Mutating a minibinder against a ToxN/AbiQ family toxin

The target is a type III toxin-antitoxin system ToxN/AbiQ family toxin from Clostridia.

Target sequence: MESKKIYELHYLSESFYIKYNPTEYTEIEHKLQRPYIVLLIEIDNNTFALPLRTNVKHSNCYKFQYSSRPTDSITGIDFSKAVIVNEQEYIGEPAEIDNKEYVELNDRISFIVSKFRTYLKGYYTYVSGKANEYQAKKYQYTTLKYFHKELGI

Starting binder: NMSKAEMTDKYRVDRAQALIAYTKGLIADMKAGKKVPSYLFGYAKAQHKEIRGLIKKKGLKAFSKQVQALYAEFDALYNEAKALFNKQNQ

A model of the two together, with the target as the first chain:
């Protein structure tokens, strides 16, 4: 690893899932252990983690084009399930993913981050009451509602 | 409801049971001759390492008797899965 990384792949820790339990945080993916892209660049003074999910049906994601998985089980990075992991204890063990997805992720990470920045900016518009009806539906089930304190909103 | 201690214990029980079931599935696949991708074994490996670390940090007695038993079962299954996985990749 000779160059500075933009992200690391991790599972989230026991401490994270005890803090963000499924009774209070129903939109956070809790019952399934899943890999997260932990962004090493701060966005709005926060460390974001973005989950990898299969069968993402909505457009608020980046869908992998290359995978060893069956075509009907397309993996995506789900921006609507983003979490903030500002405490090191929330970041669990390193995760592995499908080799083809890993290669694509490394090639496209800057584009993926740019798409996530756009999703986040749209959320601020939504919270401010300036989003149109179409844009408001993008954020109906977003996990970002759980992180208003961290976001300063 | 449940107290924070009871919710923590329930989470640990549910997690360990899911890991036991998951690891049994890996073992069954490998015994049937089905190649298990490294990332699927890697999940079990990562969870085993975290749990081992929690036991080292907190001490085994910090966990309920049920969780202790489940962690022991998962450890045994993980070691079996590891042996099979290593043979698969020879």
């Amino acid at each position: 690893m000779e160059s500075k990384k933009i992200y690391e792949l991790h599972y989230l820790s026991e401490s994270f899932y005890i803090k963000y339990n499924p009774t209070e945080y129903t939109e956070i993916e809790h019952k399934l252990q899943r890999p997260y892209i932990v962004l090493l660049i701060e966005i709005d003074n926060n460390t974001f983690a973005l989950p990898l999910r299969t069968n993402v049906k909505h457009s608020n994601c980046y869908k992998f084009q290359y995978s060893s998985r069956p075509t009907d089980s397309i993996t995506g990075i789900d921006f609507s399930k983003a979490v903030i992991v500002n405490e090191q204890e929330y970041i669990g063990e390193p995760a592995e993913i499908d080799n083809k997805e890993y290669v694509e992720l490394n090639d496209r990470i800057s584009f993926i981050v740019s798409k996530f920045r756009t999703y986040l900016k749209g959320y601020y518009t939504y919270v401010s009451g300036k989003a149109n009806e179409y844009q408001a539906k993008k954020y109906q089930y977003t996990t970002l509602k759980y992180f208003h304190k961290e976001l300063g909103i | 409801n449940m107290s924070k201690a009871e919710m923590t214990d329930k989470y640990r029980v549910d997690r360990a049971q899911a890991l036991i079931a998951y690891t049994k599935g890996l073992i069954a696949d490998m015994k049937a001759g089905k190649k298990v991708p490294s990332y699927l074994f890697g999940y079990a490996k990562a969870q085993h390492k975290e749990i081992r670390g929690l036991i080292k940090k907190k001490g085994l007695k910090a966990f309920s008797k049920q969780v202790q038993a489940l962690y022991a079962e998962f450890d045994a299954l993980y070691n079996e899965a590891k042996a099979l996985f290593n043979k698969q990749n020879q």

All structures and outcomes here are computed rather than measured, with each effect judged by comparing predicted interfaces.

Round 1 makes two mutations in the binder's second helix, Y43L and L54E. Y43 rests against target Y11 and Q33, and L54 against target E14. I'd call this pair a heavy loser for predicted binding. The variant has no reliable placement on the target. Losing an aromatic ring could hurt, as could putting an acid beside E14, but I can't separate the two.

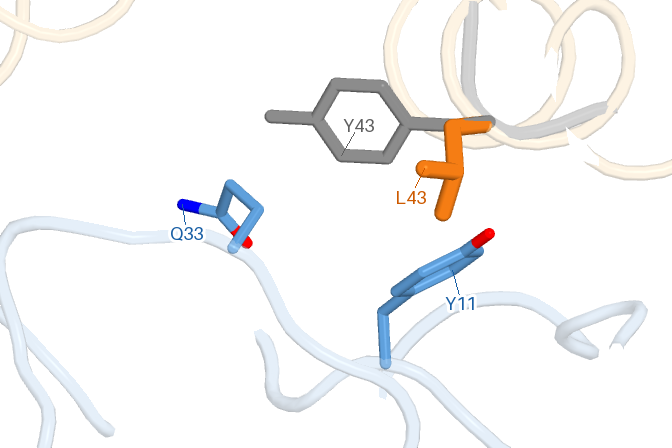
Y43L overlaid on the baseline pose, with the old side chain gray, the new one orange, and target Y11 and Q33 blue. Here and below, any dashes link polar atoms that lie close in one sampled model; the description keeps to bonds found in a majority of the models.

Round 2 combines T8L and K58Y. T8, in the first helix, touches target I18, while K58, in the second, only grazes target E14. Predicted affinity is severely compromised. No dependable pose emerges, and the old contacts don't explain why, since leucine would seem a reasonable neighbour for isoleucine.

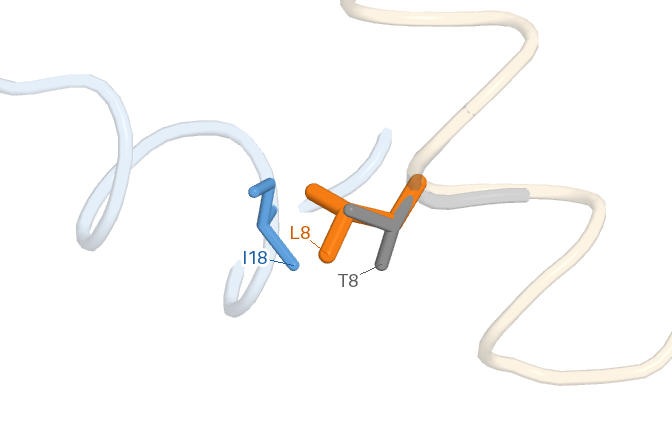
T8L beside target I18, overlaid on the baseline pose.

Round 3 tries Y11L with E50F. The binder's Y11, in the first helix, lies across target E14, Y17 and I18, and its E50, in the second, hydrogen bonds to the E14 backbone. This variant is predicted to bind far worse, and its position is uncertain. Leucine offers less surface than tyrosine, and a phenylalanine side chain cannot make that hydrogen bond, so either could be responsible.

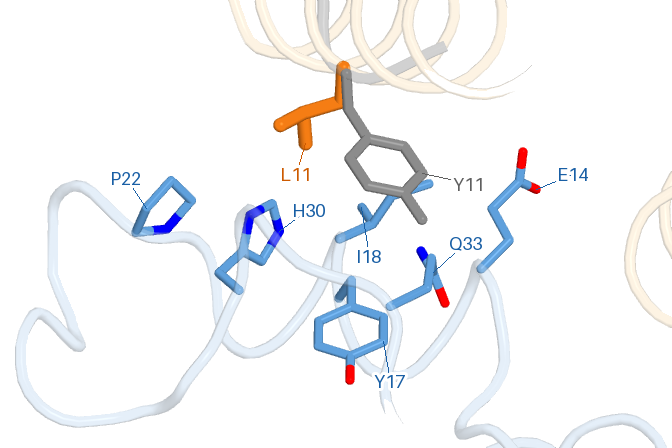
Y11L overlaid on the baseline pose, near target E14, Y17 and I18.

Round 4 makes E50D alone, shortening the acid that reaches the target's E14 backbone by one methylene. The computed verdict is an impaired binder. It adopts a different pose, with D50 against target K31 and L32 and hydrogen bonded to the backbone of L32 and Q33. I suspect the original arrangement needs glutamate's reach as well as its carboxylate.

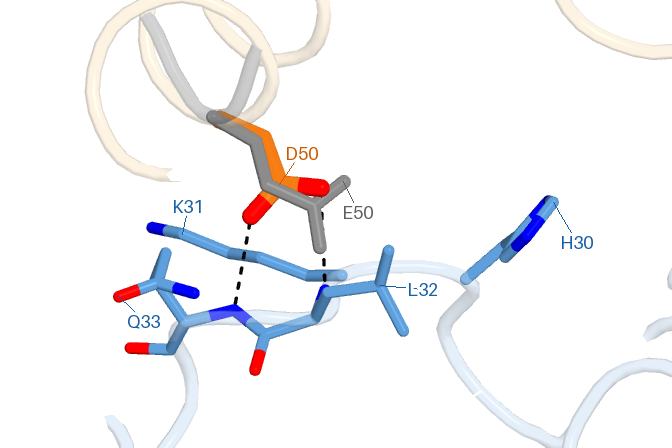
E50D near target K31, L32 and Q33, with the old binder overlaid on the new pose.

Round 5 introduces Y11R, replacing the binder's ring on target E14, Y17 and I18 with a flexible, positive side chain. The mutation strongly destabilizes the modelled complex, leaving no trustworthy pose. Any attraction to E14 apparently cannot replace tyrosine's fit against this target helix.

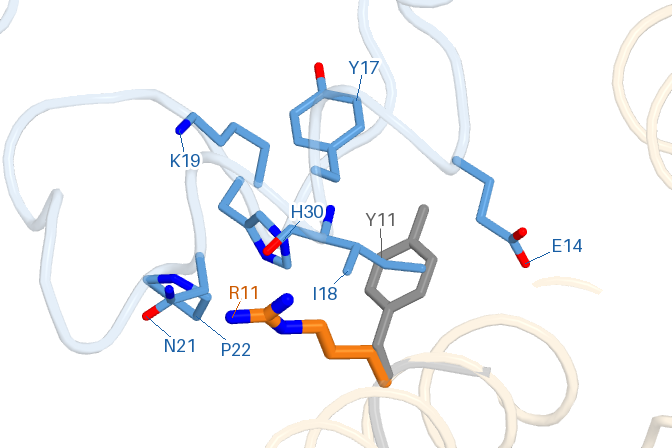
Y11R overlaid on the baseline pose, near target E14, Y17 and I18.

Round 6 pairs R15V with Y39F. R15, in the first helix, brushes target E14 and Q33. Y39, in the second, sits against target R69, E96, I97 and D98 and hydrogen bonds to R69. I'd count this as a large loss in predicted binding. With no convincing pose, I can only suggest the missing hydroxyl, the missing arginine, or valine's poor fit to helices.

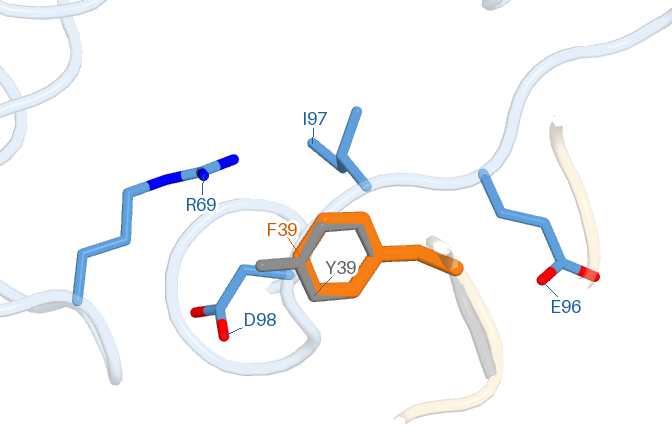
Y39F overlaid on the baseline pose, among target R69, E96, I97 and D98.

Round 7 changes two neighbours of target E14 through R12M and L54V. R12 forms a salt bridge to it from the first helix, and L54 leans on it from the second. Expected affinity drops sharply, and the binder cannot be placed with confidence. Removing the charge partner is a plausible cause, though the shorter valine may also give up packing.

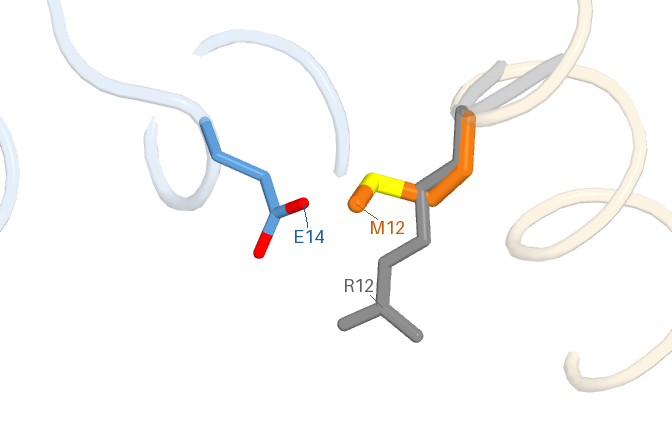
R12M beside target E14, overlaid on the baseline pose.

Round 8 tests R15L alone, where the arginine makes only glancing contact with target E14 and Q33. The variant binds much worse in the prediction, with no well-defined pose. Such light contacts don't account for so large an effect, although the positive charge may help near acidic E14.

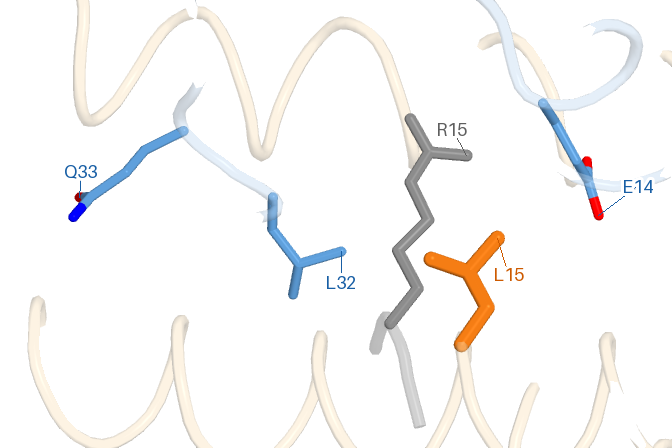
R15L with target E14, L32 and Q33.

Round 9 makes Y43H, putting a smaller, more polar ring where tyrosine meets target Y11 and Q33. The computed verdict is an improved binder, and it becomes the baseline. H43 keeps both neighbours, adds target P35 and hydrogen bonds to target Y11. Binder Q47 also gains a hydrogen bond to the target's L32 backbone. Histidine probably suits this spot because it preserves a flat ring while offering a well-placed nitrogen.

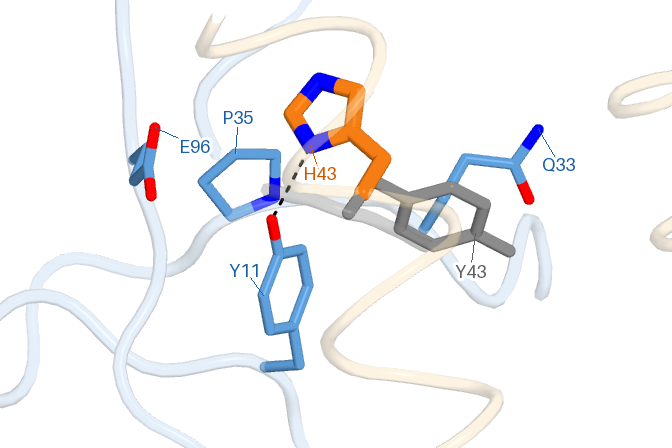
Y43H with target Y11, Q33, P35 and E96.

Round 10 tries Y11N on this baseline, where the binder's tyrosine covers target E14, Y17, I18 and L32. The modelled complex is greatly destabilized. N11 only skims target Y17, I18, N21 and P22. Taken with the arginine result, this suggests that the site needs a broad aromatic surface, which polar groups alone cannot replace.

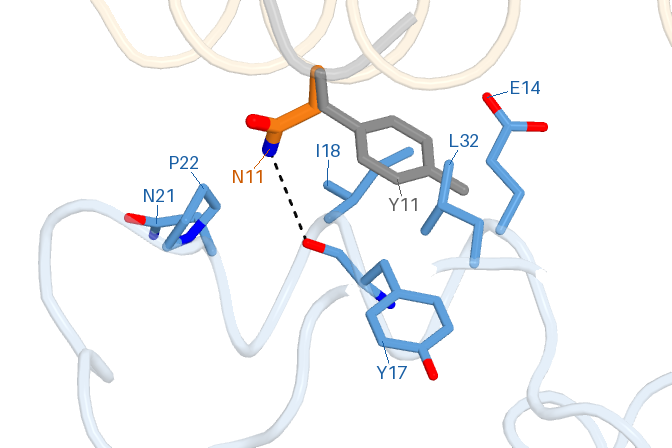
Y11N with target E14, Y17, I18, N21, P22 and L32.

Round 11 combines T8F and Q47M. T8 contacts target I18, and Q47, in the second helix, bonds to the target's L32 backbone. I'd call this a loser by a wide margin for predicted binding, and the pose is unresolved. Phenylalanine may crowd I18, and methionine cannot reproduce glutamine's hydrogen bond, but neither is tested alone.

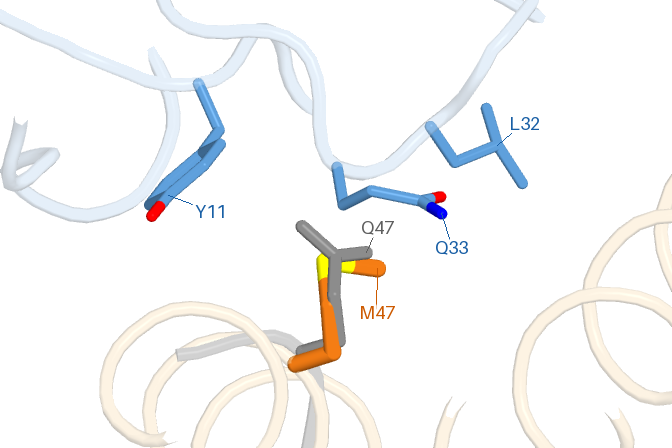
Q47M overlaid on the baseline pose, near target Y11, L32 and Q33.

Round 12 brings L40D and K58Y into the second helix. L40 has no consistent target contact, and K58 just brushes target E14. Predicted affinity improves, so both join H43 in the baseline. Neither new side chain holds a steady contact. Elsewhere, binder S38 gains a hydrogen bond to target E96, while binder Y11 and Q47 lose their contacts with target L32. The benefit may come from an indirect adjustment of the fit, and I can't assign it to either mutation. K58Y is at least tolerated here, which casts some suspicion on T8L in round 2.

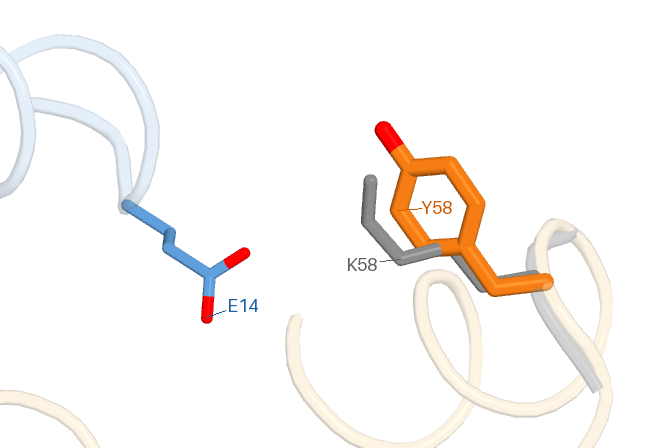
K58Y with target E14.

Round 13 pairs R15D with Y39F. In this baseline, R15 hydrogen bonds to target Q33, and Y39 nestles against target R69, E96, I97 and D98. The variant is expected to bind far worse, and no reliable pose is found. Given R15L, losing arginine could be enough, and aspartate may also repel target E14. The cost of Y39F itself remains unknown.

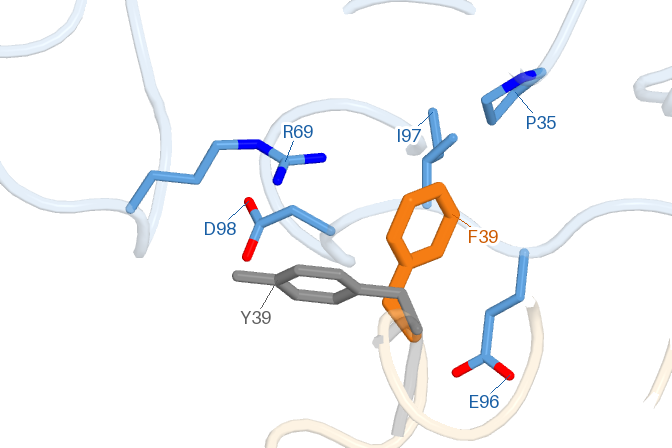
Y39F overlaid on the baseline pose, with target P35, R69, E96, I97 and D98.

Round 14 reverses a charge with E50R. The glutamate touches target S13 and hydrogen bonds to the E14 backbone. The prediction's verdict is a badly impaired binder. R50 forms a salt bridge with target E14, and binder R12 gains packing there, but binder L54 loses its E14 contact and S38 its bond to target E96. The new ion pair seems a poor trade for a carboxylate that can accept a backbone hydrogen bond.

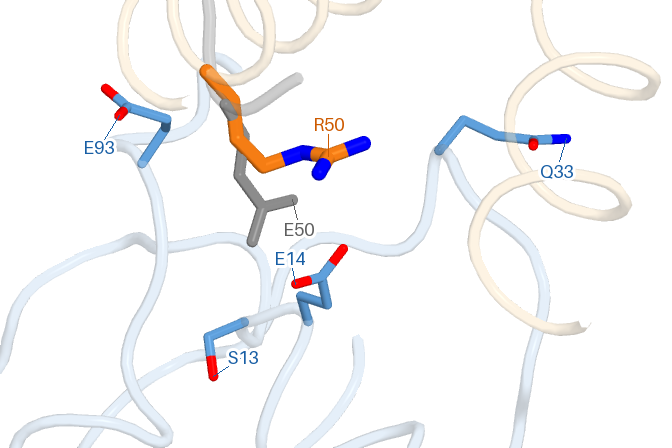
E50R with target S13, E14, Q33 and E93.

Round 15 combines R15L and E50A. R15 bonds to target Q33, while E50 meets target S13 and the E14 backbone. Together the mutations strongly destabilize the predicted complex and leave its geometry uncertain. Neither new side chain can hydrogen bond, and the result is consistent with the earlier single mutations at both positions.

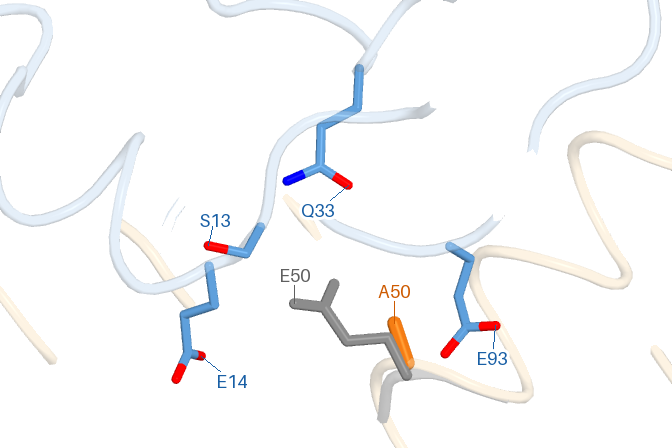
E50A overlaid on the baseline pose, near target S13, E14, Q33 and E93.

The best design overall comes from round 12. It carries L40D, Y43H and K58Y, and is predicted to bind far better than the starting binder.

Final binder: NMSKAEMTDKYRVDRAQALIAYTKGLIADMKAGKKVPSYDFGHAKAQHKEIRGLIKKYGLKAFSKQVQALYAEFDALYNEAKALFNKQNQ

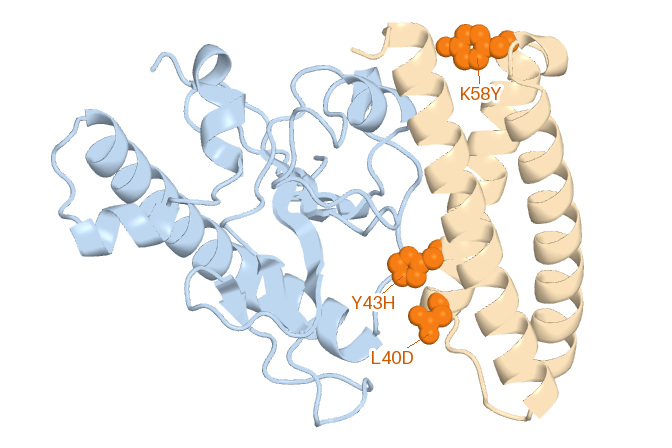
The whole final complex, with the target pale blue, the binder pale orange, and side chains changed from the start as orange spheres.

Against this target, the predictions favor a binder that surrounds target E14 with complementary chemistry. Binder Y11 lays a ring across target E14, Y17 and I18 and hydrogen bonds to Q33. R12 supplies the salt bridge, L54 adds packing, and E50 reaches the backbone. Binder R15 also bonds to target Q33. Single mutations give direct support for keeping tyrosine at 11, arginine at 15 and glutamate at 50, whereas the evidence for R12, L54 and a small residue at 8 comes from paired changes.

Along the second helix, the predictions prefer histidine at 43, where it can hydrogen bond to target Y11. The modelled interface also rests on binder Y39 against target R69 and E96 to D98, a small hydrogen-bonding S38 beside target E96, and a positive K49 opposite target E93, though none is varied alone. D40 and Y58 are favored as a pair without steady contacts of their own. The changes to avoid are removing the ring at binder position 11, making 15 hydrophobic or acidic, and shortening the glutamate at 50 or reversing its charge.